Researcher: The target is a Campylobacter beta-lactamase, with this sequence: MKKFILVLMVIYSSFGFDIDDFDKGVLYLNNGNFKDAYDIFYEGCELNDDMSCNELGFMYINKQVTKDIDNTVNDKDIVKIGISYIFKSCELGNINACSDIVDLKNRLNVDDEIYNKSNKKYEELEQQYLIQDDLNATKY

The starting design is a 71-residue minibinder: MTKRERLIEEIIELLEEGDLEGAREAAEELSGDQRARAYLSSAVESGDPDLLVFRIQYIVSQFRRVLRVNR

Predicted complex (target, then binder):
């Protein structure tokens, strides 16, 4: 009963994840407080905030997520975990996350499937932006 | 030098000159992300120039870190 109320409060609070919450994550990250930055970006990414997923992914790639923060990390998998979060950001519509995967393909040995999906998503998003720009230009 | 790298240098110069509107416009051009555009716009609406600088600097850091991977 108390667990159910706590879960409901977390879910309700999660619909309230906003830009101010994201900024706190960035502030913690810039100050080297990786635990608190991780907690914020993890919550944001669980709520499908694309910028949070991208930040979280780079925290893994940069080795800022230690075993004390995420006990599943190890040297073999930490980059792959980071790429999976950047890929989620890309799938959520973050065009910069898509281009990040494309740009990092060889430097981080990104799986071909993730690369191909990210490149395809990038092209879809780029086309979407071009269509919107054309519509705005014809209006004015 | 790439278009992205030129934009980063332009943003930094505009911030140093205090041209926040120019820096915001260049940061929006650097980023293609709709969330990033809303991110900067809400700082402008707040009327807090320090918040706008903070968010512009965040946008720059997003692209600098990609350049630095395995360098």
């Amino acid at each position: 009963m108390k667990k159910f109320i706590l879960v409901l409060m977390v879910i309700y609070s999660s619909f309230g994840f906003d830009i101010d919450d994201f900024d706190k994550g960035v502030l913690y990250l810039n100050n080297g407080n990786f635990k608190d930055a991780y907690d914020i970006f993890y919550e944001g990414c669980e709520l499908n905030d694309d910028m949070s997923c991208n930040e979280l992914g780079f925290m893994y790639i940069n080795k800022q997520v230690t075993k004390d923060i995420d006990n599943t990390v190890n040297d073999k998998d930490i980059v792959k975990i980071g790429i999976s979060y950047i890929f989620k950001s890309c799938e959520l519509g973050n065009i910069n996350a898509c281009s990040d995967i494309v740009d990092l393909k060889n430097r981080l040995n990104v799986d071909d499937e993730i690369y191909n999906k990210s490149n395809k998503k990038y092209e879809e998003l780029e086309q979407q932006y071009l269509i919107q720009d054309d519509l705005n230009a014809t209006k004015y | 030098m790439t278009k992205r790298e030129r934009l980063i240098e332009e943003i930094i110069e505009l911030l140093e000159e205090g041209d926040l509107e120019g820096a915001r416009e260049a940061a929006e051009e650097l980023s293609g992300d709709q969330r990033a555009r809303a991110y900067l716009s809400s700082a402008v609406e707040s009327g807090d120039p320090d918040l706008l600088v903070f968010r512009i600097q965040y946008i720059v850091s997003q692209f600098r870190r990609v350049l630095r991977v395995n360098r």

How does it sit on the target?

Modeller: All the structures and outcomes here are computed predictions, not laboratory measurements. The binder's fourth helix supplies most contacts, running from target Asp20 and Val26 past Phe58 to Leu104 and Arg107. Its third helix and the preceding loop lie near target Met51 and Tyr129.

Researcher: In the fourth helix, Arg65 forms a salt bridge with target Glu55 and rests on target Phe58. What does tyrosine in place of Arg65 do?

Modeller: Computed binding goes down sharply, and the binder cannot be placed reliably. Tyrosine has no positive charge to offer the glutamate, which is the likely cause.

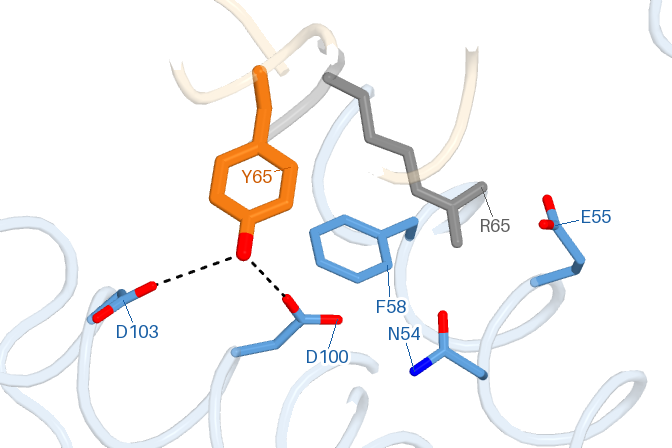
Tyrosine in place of Arg65 near target Glu55 and Phe58, with the old side chain gray, the new one orange and target residues blue. Here and below, any dashes link polar atoms that lie close in one sampled model; the text follows the consensus of the predictions, so the two can differ.

Researcher: And leucine in place of Asn70, which hydrogen-bonds to the backbone of target Arg107 from the end of that helix?

Modeller: Computed binding goes up, making this the running best. Leu70 lies against target Leu104 and bonds to Arg107 through its own backbone. Elsewhere, binder Ser31 gains a backbone hydrogen bond and Val66 loses one. The added hydrophobic contact probably helps.

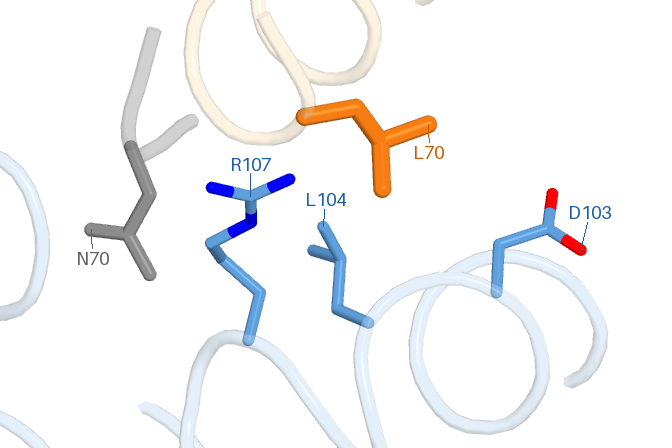
Leucine in place of Asn70 near target Leu104 and Arg107, with the old binder laid onto the new pose.

Researcher: With Leu70 kept, what about lysine in place of Arg35, a third-helix residue salt-bridged to target Asp50?

Modeller: Computed binding holds steady, so Arg35 stays. Lysine makes the same packing and salt bridge, suggesting that either positive side chain serves.

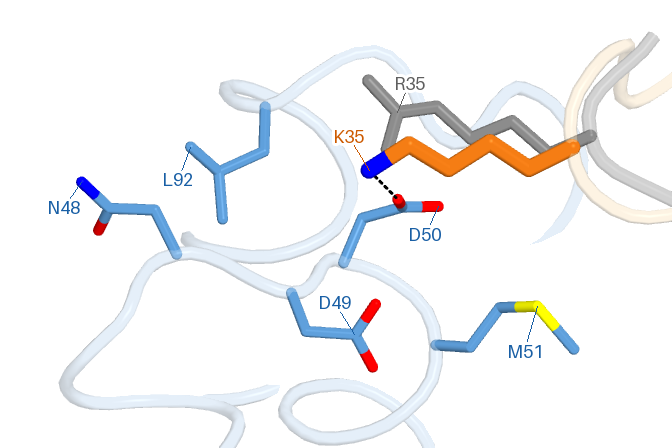
Lysine in place of Arg35, beside target Asp49, Asp50 and Met51.

Researcher: In the loop, the backbone of Gly32 hydrogen-bonds to target Tyr129. How does arginine in place of Gly32 fare?

Modeller: There is no real shift in computed binding, and the change is dropped. Arg32 pairs with target Glu126 and leans on Tyr129, but binder Gln34 loses its contact with that tyrosine. The gains and losses may cancel.

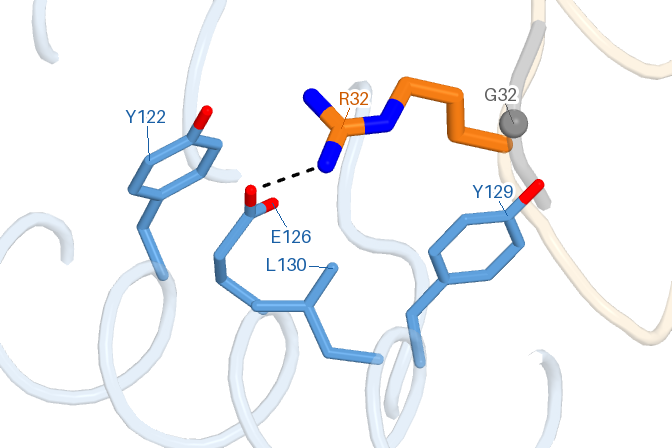
Arginine in place of Gly32, near target Glu126 and Tyr129.

Researcher: The next variant has histidine in place of Arg35, phenylalanine in place of Tyr58 and glutamine in place of Val69. What do the originals touch, and what follows?

Modeller: Arg35 pairs with target Asp50. In the fourth helix, Tyr58 sits against target Phe22, Val26 and Met51 and hydrogen-bonds to Glu55, while Val69 touches target Leu104 and Leu108. Computed binding is about the same, so the running best stands. His35 hydrogen-bonds to target Asp50, the new phenylalanine keeps the ring's packing without the hydrogen bond, and Gln69 still touches target Leu104. The set seems tolerated, though individual effects could offset each other.

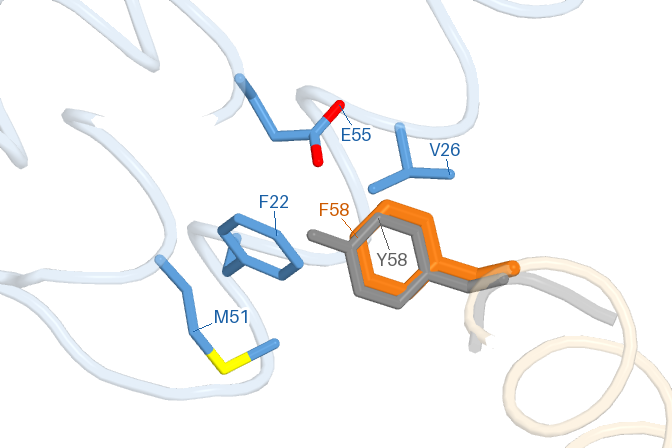
Phenylalanine in place of Tyr58, among target Phe22, Val26, Met51 and Glu55.

Researcher: What about arginine in place of Val66, which nestles against target Phe58 and Leu104 from the fourth helix?

Modeller: Computed binding goes down, and valine stays. Arg66 forms a salt bridge with target Asp100 but gives up both hydrophobic partners, apparently a poor exchange.

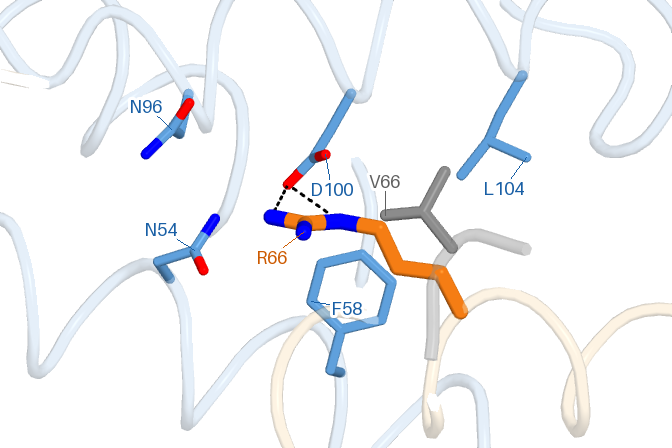
Arginine in place of Val66, near target Phe58, Asp100 and Leu104.

Researcher: Now take phenylalanine in place of Gly32, tryptophan in place of Asp33 and tyrosine in place of Leu51. Gly32 bonds to target Tyr129, its loop neighbour Asp33 lies near the like-charged target Asp50, and Leu51 in the fourth helix grazes target Asp23.

Modeller: Together they send computed binding down, and none is kept. Phe32 meets target Ile95 and Tyr129, Trp33 spreads over target Asp50, Met51, Asn94 and Ile95, and Tyr51 hydrogen-bonds to target Asp20. These added contacts do not explain the decline, and no single change can be blamed.

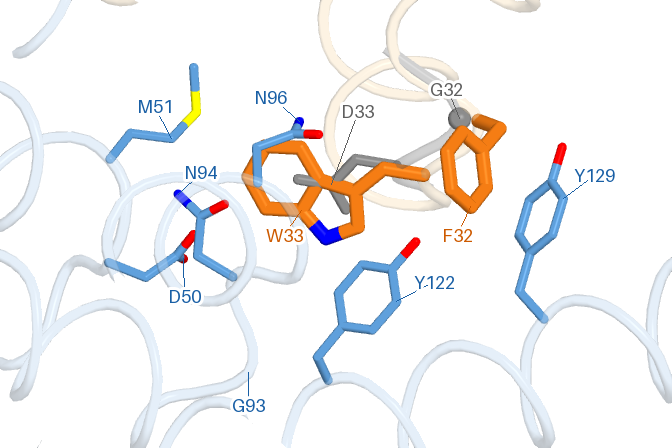
Tryptophan in place of Asp33 and phenylalanine in place of Gly32, near target Asp50, Met51, Asn94 and Tyr129.

Researcher: Arg55, in the fourth helix, has a salt bridge to target Asp23. What happens with threonine in place of Arg55?

Modeller: Computed binding goes down steeply, with no trustworthy arrangement of the complex, so Arg55 remains. A short, neutral side chain presumably cannot replace arginine's reach and charge at this acidic patch.

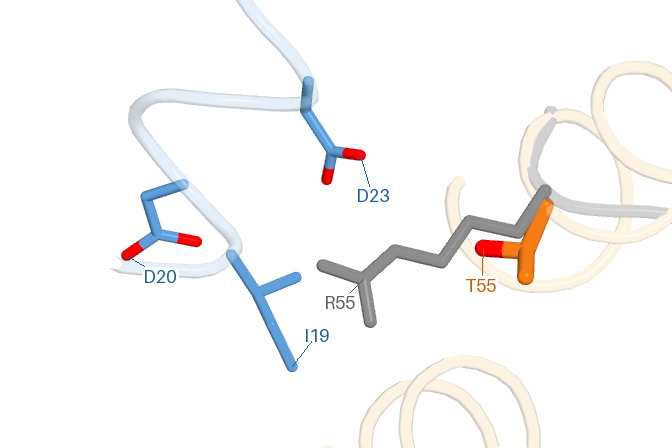
Threonine in place of Arg55 near target Asp20 and Asp23, with the variant laid onto the earlier design's pose.

Researcher: And leucine in place of Val69, which touches target Leu104 and Leu108?

Modeller: This takes computed binding up, and Leu69 joins Leu70 in the running best. It reaches target Phe58, Ile61 and Leu104, and its backbone bonds to Arg107. The longer side chain probably fills this hydrophobic patch better. Farther off, binder Asp33 gains a hydrogen bond to target Tyr129, while Ser31 loses its bond to target Asn96.

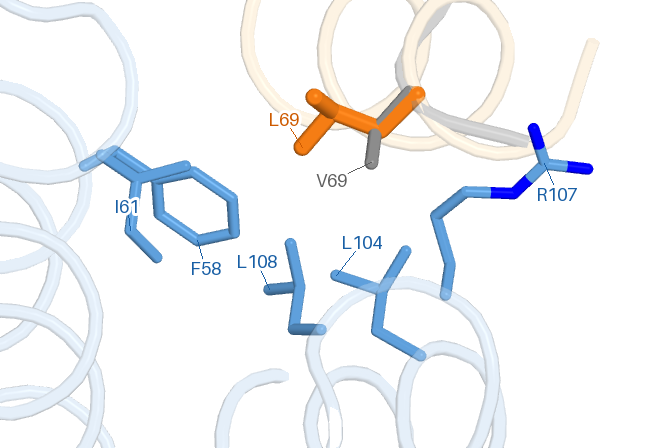
Leucine in place of Val69, among target Phe58, Ile61, Leu104 and Arg107.

Researcher: Next come alanine in place of Asp33, isoleucine in place of Phe54 and valine in place of Phe63. Asp33 contacts target Ile95 and Tyr129. On the fourth helix, Phe54 covers target Asp23, Val26 and Leu27, and Phe63 rests on target Asn96.

Modeller: Computed binding goes down a long way, and the variant is discarded. Ala33 only brushes the target, and neither Ile54 nor Val63 holds a lasting contact. Shrinking all three likely removes too much packing, though their shares cannot be separated.

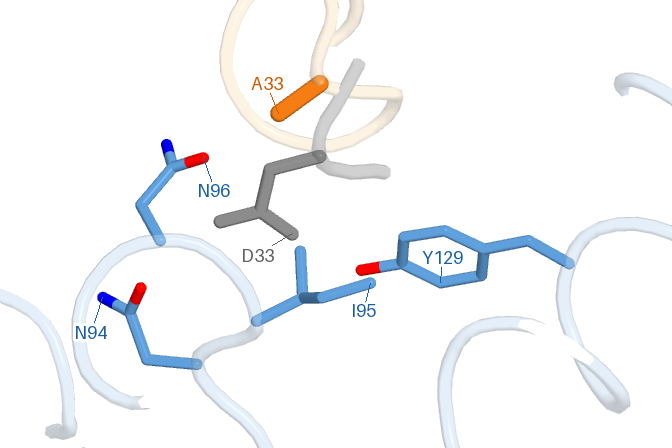
Alanine in place of Asp33, near target Ile95, Asn96 and Tyr129.

Researcher: What about just alanine in place of Phe54, the ring over target Asp23, Val26 and Leu27?

Modeller: Computed binding goes down, so Phe54 is retained. Alanine makes no consistent contact, and binder Asp33 and Gln34 also lose their hold on target Tyr129. A methyl group seems too small to span the gap.

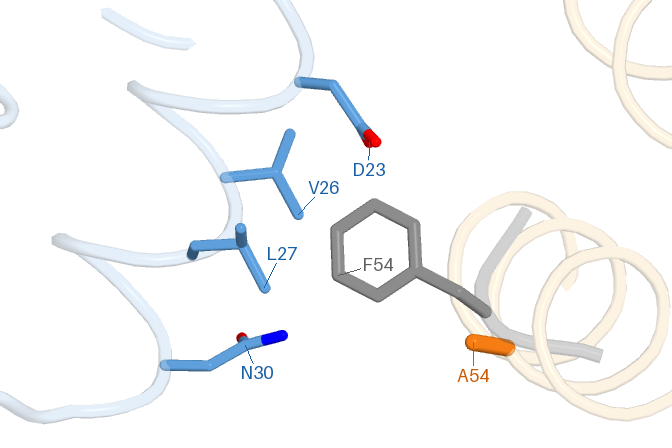
Alanine in place of Phe54, facing target Asp23, Val26 and Leu27.

Researcher: In the current running best, Gly32 only skims target Tyr129. What does arginine in place of Gly32 do here?

Modeller: It leaves computed binding essentially level and is not adopted. Arg32 settles on target Tyr129 while binder Asp33 and Gln34 let go of it, which again looks like an exchange of contacts.

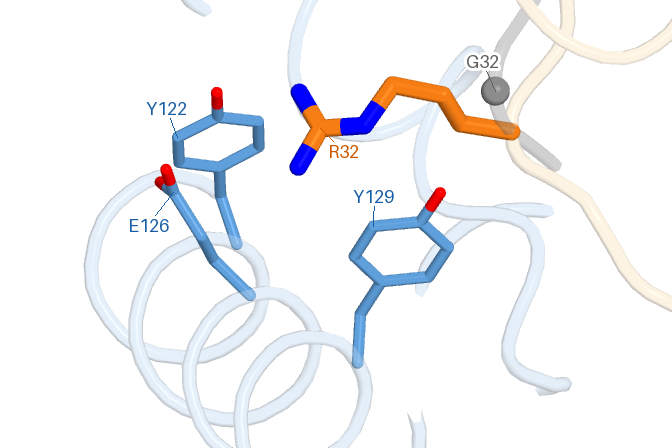
Arginine in place of Gly32, near target Tyr122, Glu126 and Tyr129.

Researcher: And phenylalanine in place of Tyr58 by itself? The tyrosine touches target Phe22, Val26 and Met51 and hydrogen-bonds to Glu55.

Modeller: Computed binding hardly moves, and Tyr58 stays. The ring contacts survive without the hydrogen bond, so packing appears to matter more than the hydroxyl.

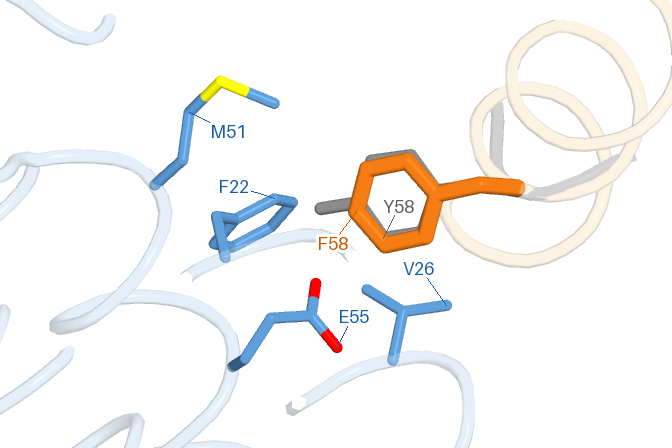
Phenylalanine in place of Tyr58, beside target Phe22, Val26, Met51 and Glu55.

Researcher: At the binder's tail, Arg71 has a backbone hydrogen bond to target Arg107. What comes of lysine in place of Arg71?

Modeller: Much the same computed binding, with no update to the running best. Lys71 makes only glancing contact with target Arg107, suggesting that this position contributes little.

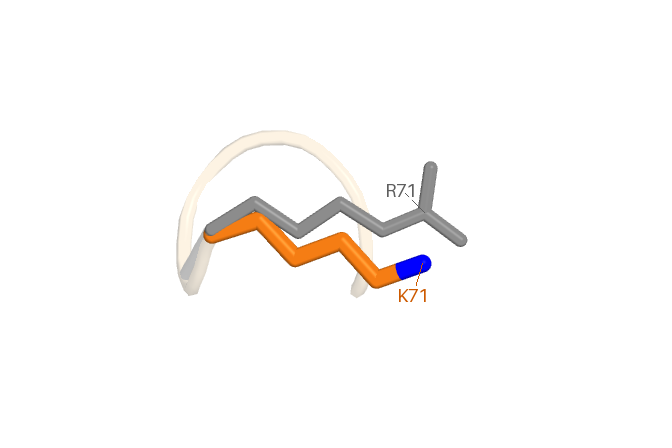
Lysine in place of Arg71, with no target residue close enough to be drawn.

Researcher: How about tyrosine in place of Phe54, adding a hydroxyl to the ring on target Asp23, Val26 and Leu27?

Modeller: Computed binding goes down, and phenylalanine stays. Tyr54 hydrogen-bonds to the backbone of target Leu27, but the ring's former packing is gone. Accommodating the hydroxyl may pull the ring off that surface.

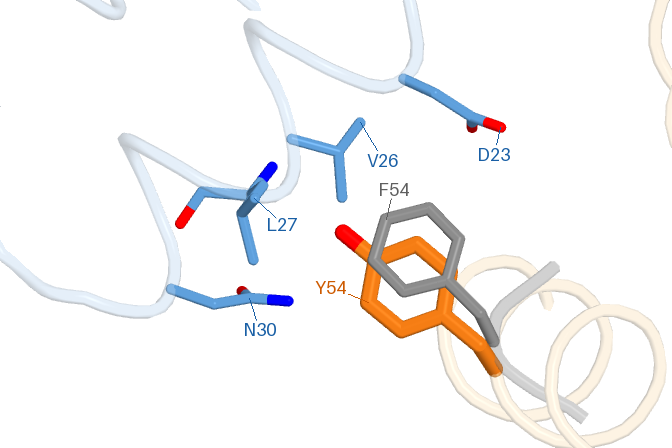
Tyrosine in place of Phe54, near target Val26, Leu27 and Asn30.

Researcher: Another variant combines arginine in place of Gly32, lysine in place of Ala36 and arginine in place of Tyr39. Gly32 skims target Tyr129. In the third helix, Ala36 has no regular partner, while Tyr39 touches target Ile19, Phe22 and Met51 and hydrogen-bonds to Asp23.

Modeller: Computed binding goes up, and all three enter the running best. Arg32 pairs with target Glu126 and lies on Tyr129. Lys36 touches target Met51 and hydrogen-bonds to Asn94 and Asn96. Arg39 forms salt bridges with target Asp20 and Asp23 while still contacting Phe22 and Met51. Long, positive side chains plausibly suit this acidic surface. Arg32 alone made no difference, which points to the other changes or the combination, but neither Lys36 nor Arg39 is isolated.

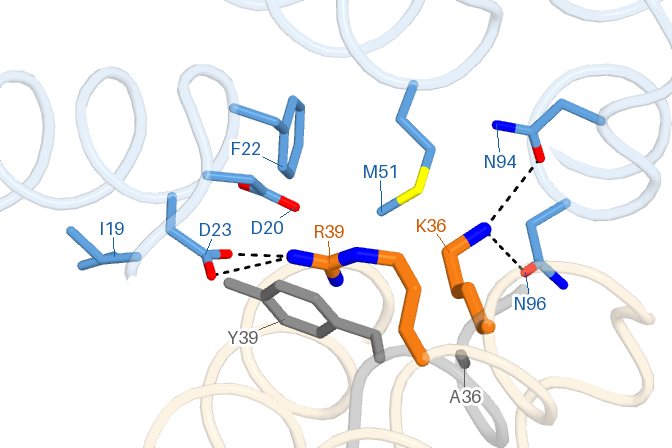
Arginine in place of Tyr39 and lysine in place of Ala36, near target Asp20, Asp23, Met51, Asn94 and Asn96.

Researcher: What about isoleucine in place of Glu28, leucine in place of Phe54 and tyrosine in place of Leu69? Glu28, in the second helix, grazes target Tyr129. Phe54 covers target Asp23, Val26 and Leu27, and Leu69 sits on target Phe58 and Leu104.

Modeller: Computed binding goes down heavily, so none is carried forward. Ile28 finds no stable partner, Leu54 keeps the ring's neighbours, and Tyr69 leaves target Phe58 while hydrogen-bonding to target Asn62 and the Ile61 backbone. Binder Asp33, Lys36 and Arg37 each lose a hydrogen bond. The binder may sit less snugly overall, but the cause cannot be pinned on one change.

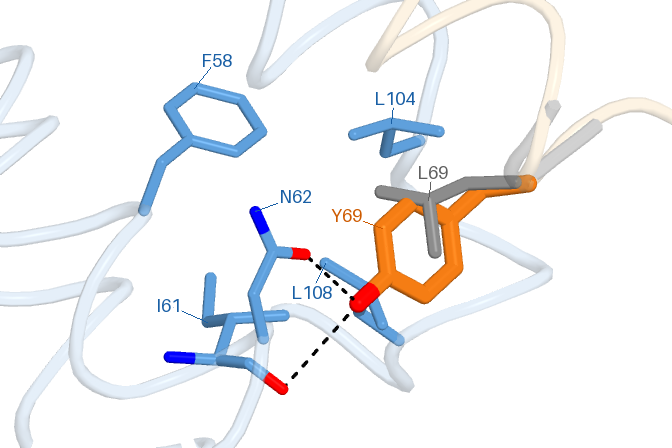
Tyrosine in place of Leu69, near target Phe58, Ile61, Asn62 and Leu104.

Researcher: Which design is best overall?

Modeller: The one carrying Arg32, Lys36, Arg39, Leu69 and Leu70. Its computed binding is far above the start's, and its interface is predicted with confidence. Its sequence is: MTKRERLIEEIIELLEEGDLEGAREAAEELSRDQRKRARLSSAVESGDPDLLVFRIQYIVSQFRRVLRLLR

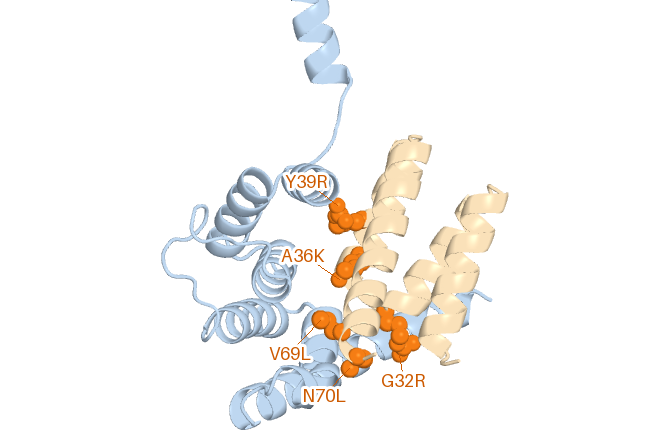
The whole final complex, with the target pale blue, the binder pale orange and side chains that differ from the start as orange spheres.

Researcher: So what does this target want from a binder?

Modeller: The predictions favor long, positive side chains facing its acidic residues, above all Arg55 at target Asp20 and Asp23 and Arg65 at target Glu55. Arg32, Lys36 and Arg39 help as a group, and binder position 35 accepts arginine or lysine.

They also favor hydrophobic packing: phenylalanine at binder position 54 against target Val26 and Leu27, and Val66, Leu69 and Leu70 around target Phe58 and Leu104. Either tyrosine or phenylalanine serves at binder position 58.

The changes to avoid, by these predictions, are removing the charge at binder positions 55 or 65, shrinking Phe54, and trading hydrophobic packing for a polar contact, as tyrosine at 54 and arginine at 66 do.